Sequence changes in a minibinder against MutT

The target, the NUDIX-family 8-oxo-dGTP pyrophosphatase MutT from Rhodothalassium salexigens: MSPSTASLLHSPGPFTPPLSIKSVLVSAGQVLVLRQPDGRWDLPGGRVEPNETPAAALARECWEETGLLVTAGPELILWPRVKPDGSRRQILTVIGQPRRPFALADLVLSDEHRDAHLLAPAAALTLDLRPDYARAIAAVMRRLVAADGSAAAQ

The starting binder, 63 residues long: MTITNTFYDDDNPDDWVKATITRTSDDTLEVVLEQRKDDDDEETEIFVIDLLTGKLTYRKVDD

Predicted starting complex, target first:
């Protein structure tokens, strides 16, 4: 049984402050990033609706935005945000687990994004991303190292 | 060949991440990540990527 610190992923809303869920999706060691029409860089995901769990929201948003079937994996970072008007938000970034390996050609983008890119994590860190997304990508890099290290551990 | 990128939240500029990406040899890329959360200690993490194999090594430098 998970204690009170259990994953937010399966707790239904509403959330206070309002919650968005975003995912780092990896294909062949490369991170999927999306570009908004105004040129800003984004990760797949979006706002959790009332009476929806974050896990359900991620699956819905990834399908709507990219056409990929994605489940929520491990949580990477929960980022509190205070907007200039004083309103509060929060963003949960997780590892996205696509049901199948994918390539850019498999994506069907919605109007919310003009294009998509698969980039090595170091290349993604050259983009104008939110700091929480950059921290999430760093966490994915650490996990890639741990996977290699555990295989070679003596 | 060094690229530096700093990630700011427009709403929280005191919280940032800085990535410095350096080609340290023909076969090696280094990514230095520095982070500041509020006024807490800055954290430094270093990833070294072997460009021939794609393997990463990692260490955290807090001091």
């Amino acid at each position: 049984m998970s204690p009170s610190t259990a994953s937010l992923l399966h707790s239904p809303g509403p959330f206070t402050p309002p919650l968005s869920i975003k995912s780092v999706l990896v294909s062949a060691g490369q991170v999927l990033v999306l570009r908004q029409p105004d040129g800003r860089w984004d990760l797949p995901g979006g706002r959790v609706e009332p009476n929806e769990t974050p896990a359900a929201a991620l699956a819905r948003e990834c399908w709507e935005e990219t056409g990929l079937l994605v489940t929520a994996g491990p949580e990477l970072i929960l980022w509190p945000r205070v907007k200039p008007d004083g309103s509060r938000r929060q963003i949960l970034t997780v590892i996205g687990q696509p049901r199948r390996p994918f390539a850019l050609a498999d994506l069907v983008l919605s109007d919310e994004h003009r294009d998509a890119h698969l980039l090595a994590p170091a290349a993604a860190l050259t983009l104008d991303l939110r700091p929480d997304y950059a921290r999430a990508i760093a966490a994915v890099m650490r996990r890639l190292v741990a996977a290699d290290g555990s295989a070679a551990a003596q | 060949m060094t690229i530096t990128n700093t990630f700011y939240d427009d709403d929280n500029p005191d919280d940032w991440v800085k990535a410095t990406i350096t080609r340290t040899s023909d076969d090696t890329l280094e990514v230095v990540l520095e982070q500041r959360k509020d006024d807490d200690d800055e954290e430094t993490e270093i990833f070294v990527i072997d460009l021939l194999t794609g393997k990463l090594t990692y260490r955290k430098v807090d001091d």

The binder's five strands face a largely helical stretch of the target from Ala122 to Asp148, where hydrophobic side chains lie among arginines. Its loops reach a target strand around Trp79. Below, Arg40 and all residues numbered above 63 belong to the target, and the rest to the binder.

All structures and binding effects here are computed, not measured. Each mutant is made from and compared with the reference, meaning the best design so far.

1. Binder Phe7, in the first strand, rests against target Leu125, Leu129, Pro131 and Ala134. Evaluate F7N: is the predicted binding better, worse or equivalent? Prediction: Better, and this mutant becomes the reference. Asn7 keeps the Leu129 contact and hydrogen-bonds to the backbone of Leu127 and Leu129. Elsewhere, Asp10 gains a salt bridge with target Arg40, and Ile21 meets Ala122. The target loop's backbone probably rewards a polar partner, which phenylalanine cannot be.

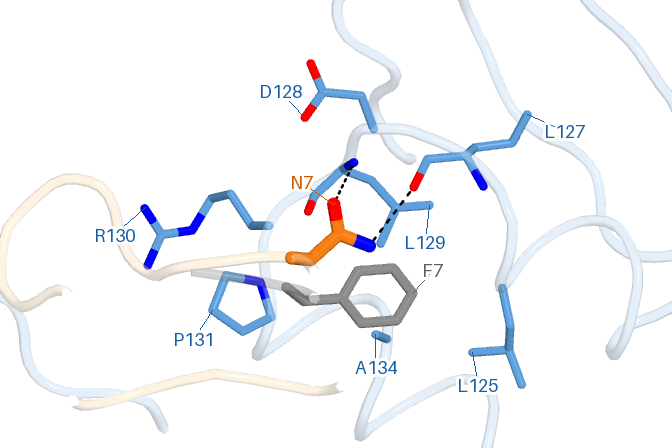
F7N beside target Leu125, Leu127, Leu129 and Pro131, with the old side chain gray, the new one orange and target residues blue. Dashes in these pictures mark polar contacts in a single prediction; only those that persist from model to model count as bonds in the text.

2. Ala19, in the second strand, sits against target Leu125. Is A19E likely to strengthen binding? Prediction: No, it probably weakens it greatly, and Ala19 stays. The mutant cannot be placed reliably on the target, so its contacts are unknown. A larger, charged side chain plausibly fits poorly against leucine.

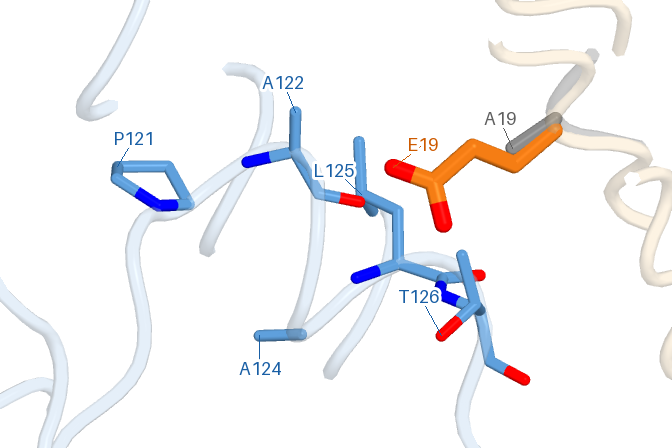
A19E laid onto the earlier design's pose, near target Ala122, Leu125 and Thr126.

3. Asn7 bonds to the target's backbone, Tyr8 grazes target Arg40 and Pro131, and third-strand Gln35 hydrogen-bonds to Arg135. In the model, does N7H/Y8K/Q35M tighten or loosen the complex? Prediction: It tightens it, and all three changes carry forward. His7 bonds to the backbone of Leu125, Leu127 and Leu129 while packing against Leu125, Leu129, Pro131 and Ala134. Lys8 makes little contact, and Met35 lies against Arg135 without the hydrogen bond. Asp11 reaches Pro84, while Asp9 loses its Trp79 bond and Ile21 its Ala122 packing. Histidine may unite ring packing with polar bonding, though its contribution is not isolated.

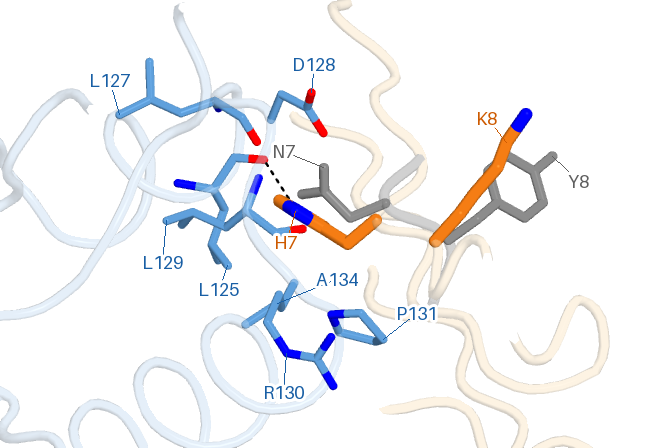
N7H and Y8K with target Leu125, Leu127, Leu129, Pro131 and Ala134.

4. Loop residue Asp11 touches target Pro84, and fourth-strand Ile49 brushes Ala122. Is D11A/I49K bad news for binding? Prediction: Yes, modelled binding suffers, so the reference stands. Ala11 contacts Val82, Lys49 skims Ala120, and Val17 loses its packing with Pro131. Removing an acid and adding a base may suit this arginine-rich site poorly.

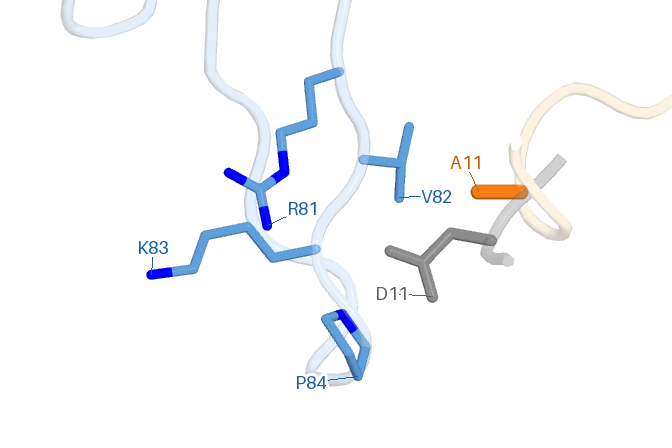
D11A with target Arg81, Val82, Lys83 and Pro84.

5. Val31, in the third strand, lightly touches target Ala122 and Leu125. True or false: V31R is expected to bind less tightly than the reference. Prediction: True, far less tightly, and it is dropped. No dependable bound arrangement emerges. Long, charged arginine is probably hard to accommodate at this nonpolar patch.

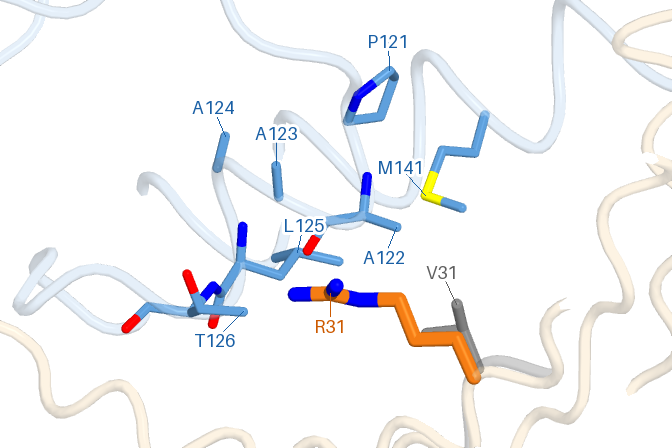
V31R laid onto the earlier design's pose, near target Ala122, Leu125 and Met141.

6. Fourth-strand Phe47 lies against target Met141, Arg142 and Val145, and fifth-strand Tyr58 against the latter two. Evaluate F47L/Y58Q: better, worse or equivalent? Prediction: A much worse binder, so both rings stay. Leu47 retains only Met141, and Gln58 hardly reaches the target. Leu56 also loses Met141, and Asp11 loses Pro84. This helix seems to need broad aromatic cover, though either change could account for the loss.

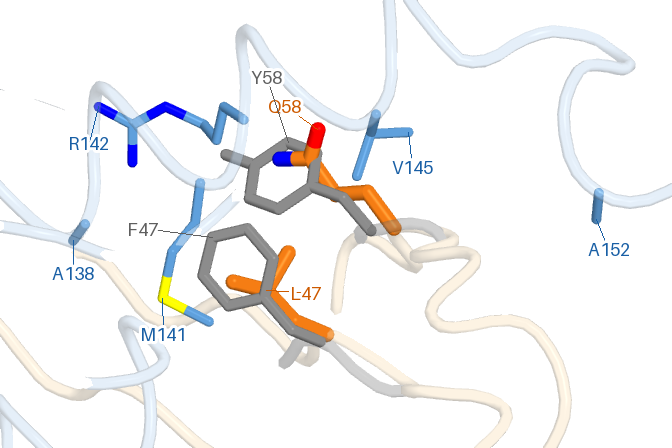
F47L and Y58Q with target Met141, Arg142 and Val145.

7. Lys55, in the fifth strand, just reaches target Asp148. Is K55L likely to strengthen binding? Prediction: No, it is probably neutral, and the reference is unchanged. Leu55 settles against Asp148, but a nonpolar contact with a charged residue at the site's edge presumably offers little.

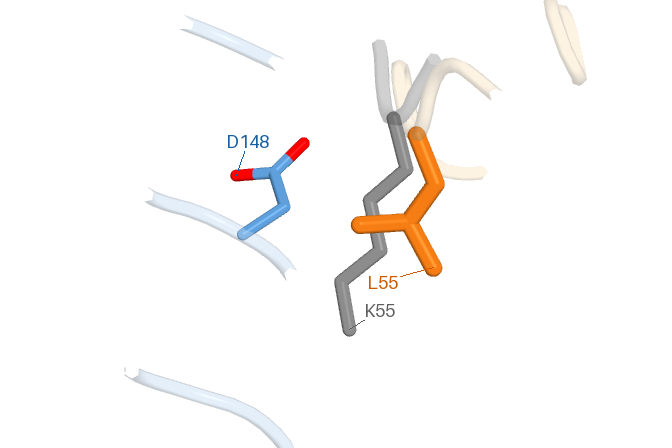
K55L beside target Asp148.

8. Loop residue Asp15 leans on target Trp79, and Ala19 now only grazes Leu125. Does D15E/A19M tighten or loosen the modelled complex? Prediction: It loosens it severely, and neither change is kept. There is no trustworthy pose to inspect. Taken with A19E, this suggests limited room at position 19, although Glu15 may contribute.

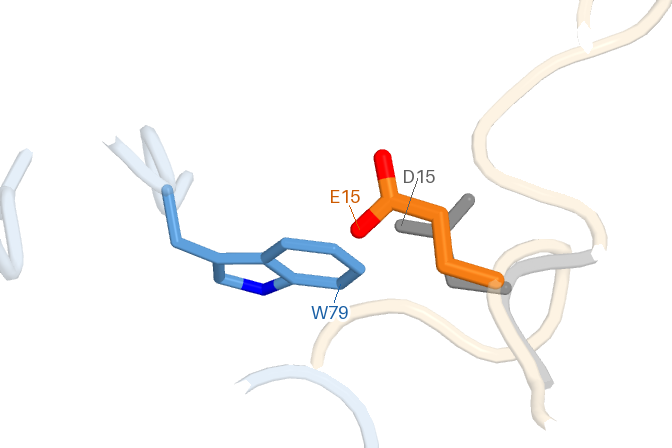
D15E beside target Trp79.

9. Fourth-strand Glu45 forms a salt bridge with target Arg142, while fifth-strand Leu56 contacts Met141 and Val145. Is E45F/L56I expected to hurt binding? Prediction: Yes, binding falls, and the mutant is set aside. Phe45 touches Arg142 but cannot pair with its charge. Ile56 keeps only Val145, which Phe47 no longer packs against. Both the missing salt bridge and the thinner packing may matter.

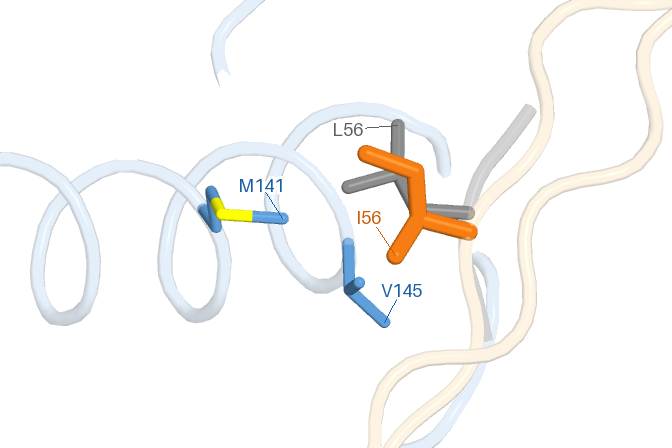
L56I with target Met141 and Val145.

10. Loop residue Asp9 pairs with target Arg130 and rests on Pro131. True or false: D9E binds less tightly than the reference in the model. Prediction: True, so Asp9 stays. Glu9 keeps both contacts and adds a hydrogen bond to Trp79 and a salt bridge with Arg81. The contacts do not explain the decline, a reminder that extra interactions need not improve a design.

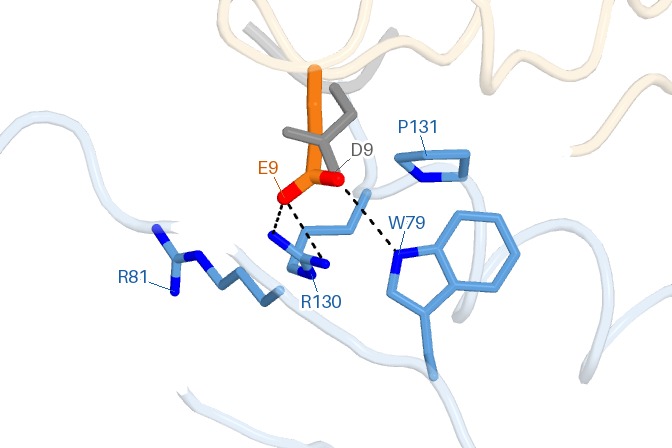
D9E with target Trp79, Arg81, Arg130 and Pro131.

11. Leu56 sits against target Met141 and Val145. Evaluate L56M: better, worse or equivalent? Prediction: A better binder, and the new reference. Met56 holds both contacts and also reaches Leu144. Its longer, unbranched chain probably follows this hydrophobic helix face better than leucine or isoleucine can.

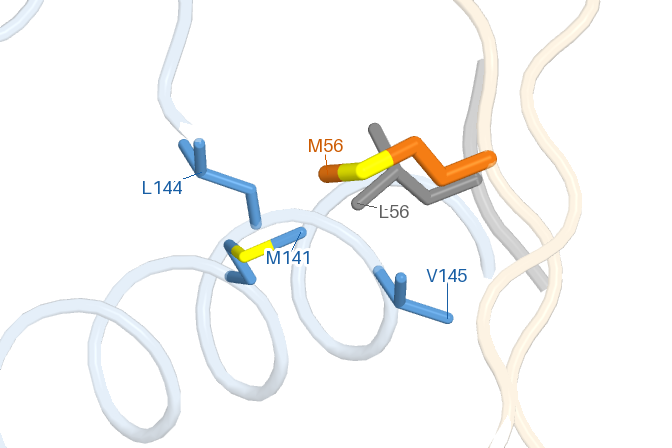
L56M with target Met141, Leu144 and Val145.

12. First-strand Ile3 packs against target Thr126, and third-strand Leu29 brushes Ala122. Is I3T/L29Y likely to strengthen binding? Prediction: No, it probably weakens it sharply, and the reference holds. Neither new residue keeps a consistent contact with the target. Lost nonpolar contact or a disturbed binder sheet could be responsible, and the two changes cannot be separated.

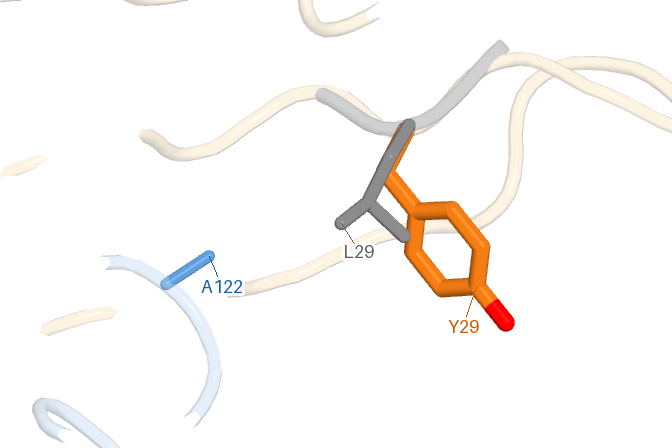
L29Y beside target Ala122.

13. Asp15 touches target Trp79, while Asp27, in another loop, has no stable target partner. In the model, does D15N/D27T tighten or loosen the complex? Prediction: It tightens it, and both changes join the reference. Asn15 still meets Trp79, and Thr27 likewise finds no lasting partner. Asp9 regains its hydrogen bond to Trp79, while Ile3 loses its Thr126 packing. The loop near Trp79 may settle more favorably, but the contacts do not clearly explain the gain or single out either change.

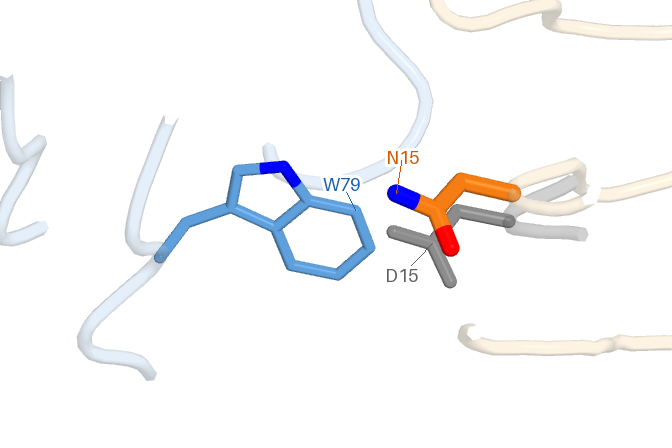
D15N beside target Trp79.

14. Loop residue Lys37 lies against target Trp79, and fifth-strand Thr57 skims Val145. Is K37R/T57M bad news for binding? Prediction: Yes, computed binding drops, and neither change is adopted. Arg37 keeps Trp79 and adds a hydrogen bond to the Leu78 backbone, while Met57 has no persistent target contact. These small shifts leave the loss unexplained.

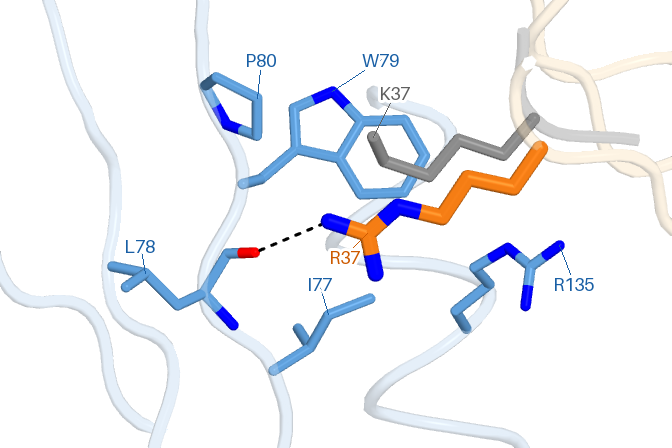
K37R with target Leu78, Trp79 and Pro80.

15. Lys8 grazes target Pro131, second-strand Ile21 lightly touches Ala122, Leu125 and Thr126, and Tyr58 covers Arg142 and Val145. True or false: K8N/I21M/Y58S is expected to bind less tightly than the reference. Prediction: True, by a wide margin, and it is discarded. Asn8 remains marginal and Met21 packs against Ala122 and Thr126, but Ser58 scarcely reaches Val145, and Met56 loses its packing there. As with F47L/Y58Q, removing the Tyr58 ring is a plausible cause, though neither mutant isolates it.

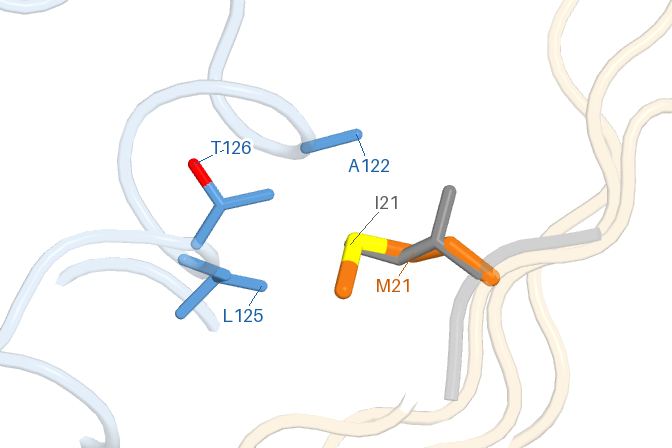
I21M with target Ala122, Leu125 and Thr126.

16. Third-strand Glu34 has no regular target contact, Lys37 rests on Trp79, and Glu45 both packs and pairs with Arg142. Evaluate E34D/K37R/E45D: better, worse or equivalent? Prediction: A worse binder, so the reference remains. Asp34 gains no partner, and Arg37 again bonds to the Leu78 backbone. Asp45 keeps the salt bridge but loses the packing, which may account for some of the cost.

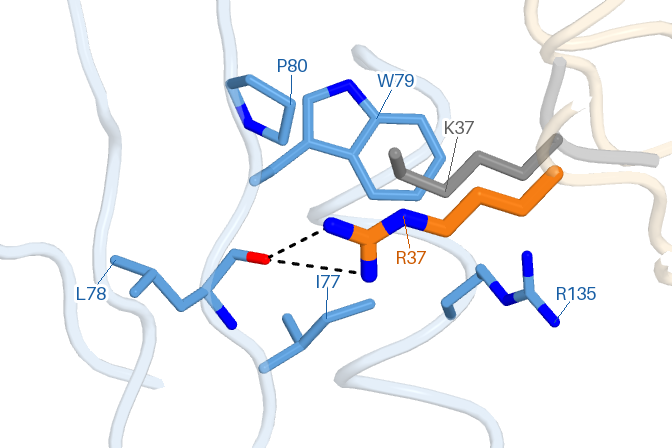
K37R with target Ile77, Leu78, Trp79 and Arg135.

17. Asn15 contacts target Trp79, Ala19 brushes Leu125, and Glu45 pairs with Arg142. Is N15S/A19V/E45M likely to strengthen binding? Prediction: No, it probably weakens it, and nothing carries forward. Ser15 keeps Trp79, Val19 presses on Leu125, and Met45 meets Ala138 and Arg142 without a salt bridge. Elsewhere, Asp41 pairs with Arg135, Glu43 pairs with Arg142 and Lys37 bonds to the Leu78 backbone, but Leu33 loses Ala138 and Met56 loses Leu144. The new contacts apparently cannot replace the Glu45 pairing and the lost packing.

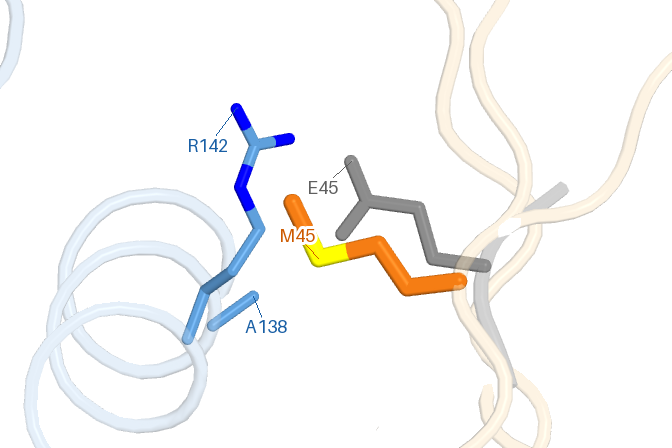
E45M with target Ala138 and Arg142.

18. Glu45 lies along target Arg142 and pairs with its charge. Does E45D alone tighten or loosen the modelled complex? Prediction: It loosens it greatly, and Glu45 stays. Asp45 preserves the salt bridge but not the packing, suggesting that glutamate's reach matters as well as its charge. Why E34D/K37R/E45D suffers less is uncertain, though its added Leu78 bond might compensate.

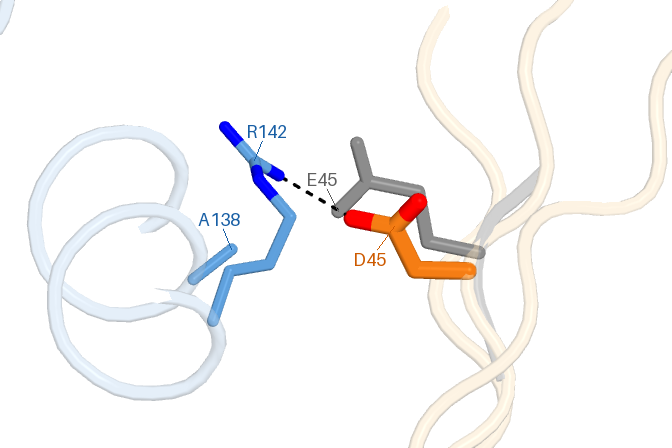
E45D with target Ala138 and Arg142.

19. Glu43, in the fourth strand, makes only glancing contact with target Arg135. Is E43I expected to hurt binding? Prediction: Yes, binding weakens, and the change is not kept. Ile43 touches Arg135 just as lightly, so direct contacts offer no explanation. Longer-range attraction between the acid and the target's arginines may be what is lost.

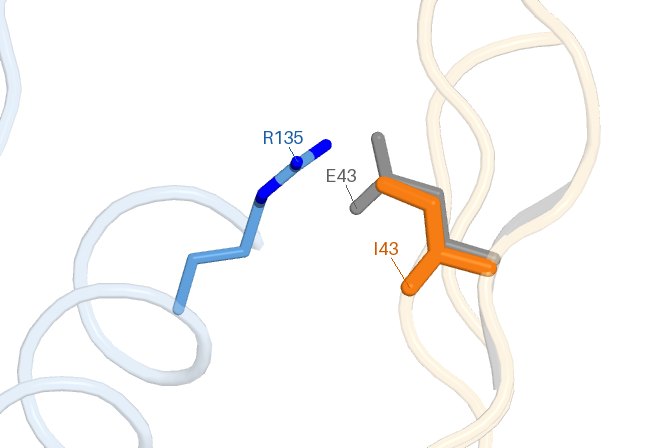
E43I beside target Arg135.

The best design overall is mutant 13, which carries F7H/Y8K/D15N/D27T/Q35M/L56M relative to the start. It is predicted to bind far better than the starting binder, with a confidently modelled interface.

Its sequence: MTITNTHKDDDNPDNWVKATITRTSDTTLEVVLEMRKDDDDEETEIFVIDLLTGKMTYRKVDD

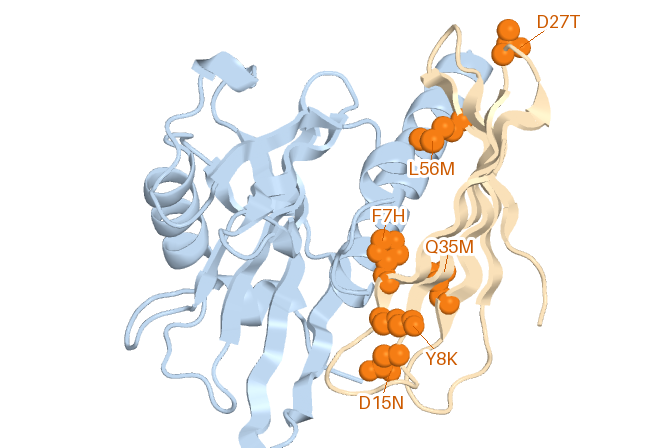
The whole final complex, with the target pale blue, the binder pale orange and side chains that differ from the start as orange spheres.

For this target, the predictions favor a hydrogen-bonding side chain at binder position 7, facing the backbone from Leu125 to Leu129. Asparagine helps on its own, and the best design uses histidine, which also packs there. Against the helix from Met141 to Val145, they favor aromatic Phe47 and Tyr58, flexible Met56, and a glutamate at 45 long enough to both pack and pair with Arg142. Between these regions, Val17, Leu33 and Met35 supply nonpolar contact. In the loops, Asp9, Asn15 and Lys37 meet Trp79, while Asp10 and Asp11 pair with target Arg40 and Arg81.

The predictions disfavor large or charged residues at binder positions 19 and 31, near target Leu125, and mutants that strip the rings from 47 and 58 or replace Ile3 and Leu29 together. They also argue against shortening Glu45, lengthening Asp9 or trading Glu43 for a nonpolar residue, even when the modelled contacts look as plentiful as before.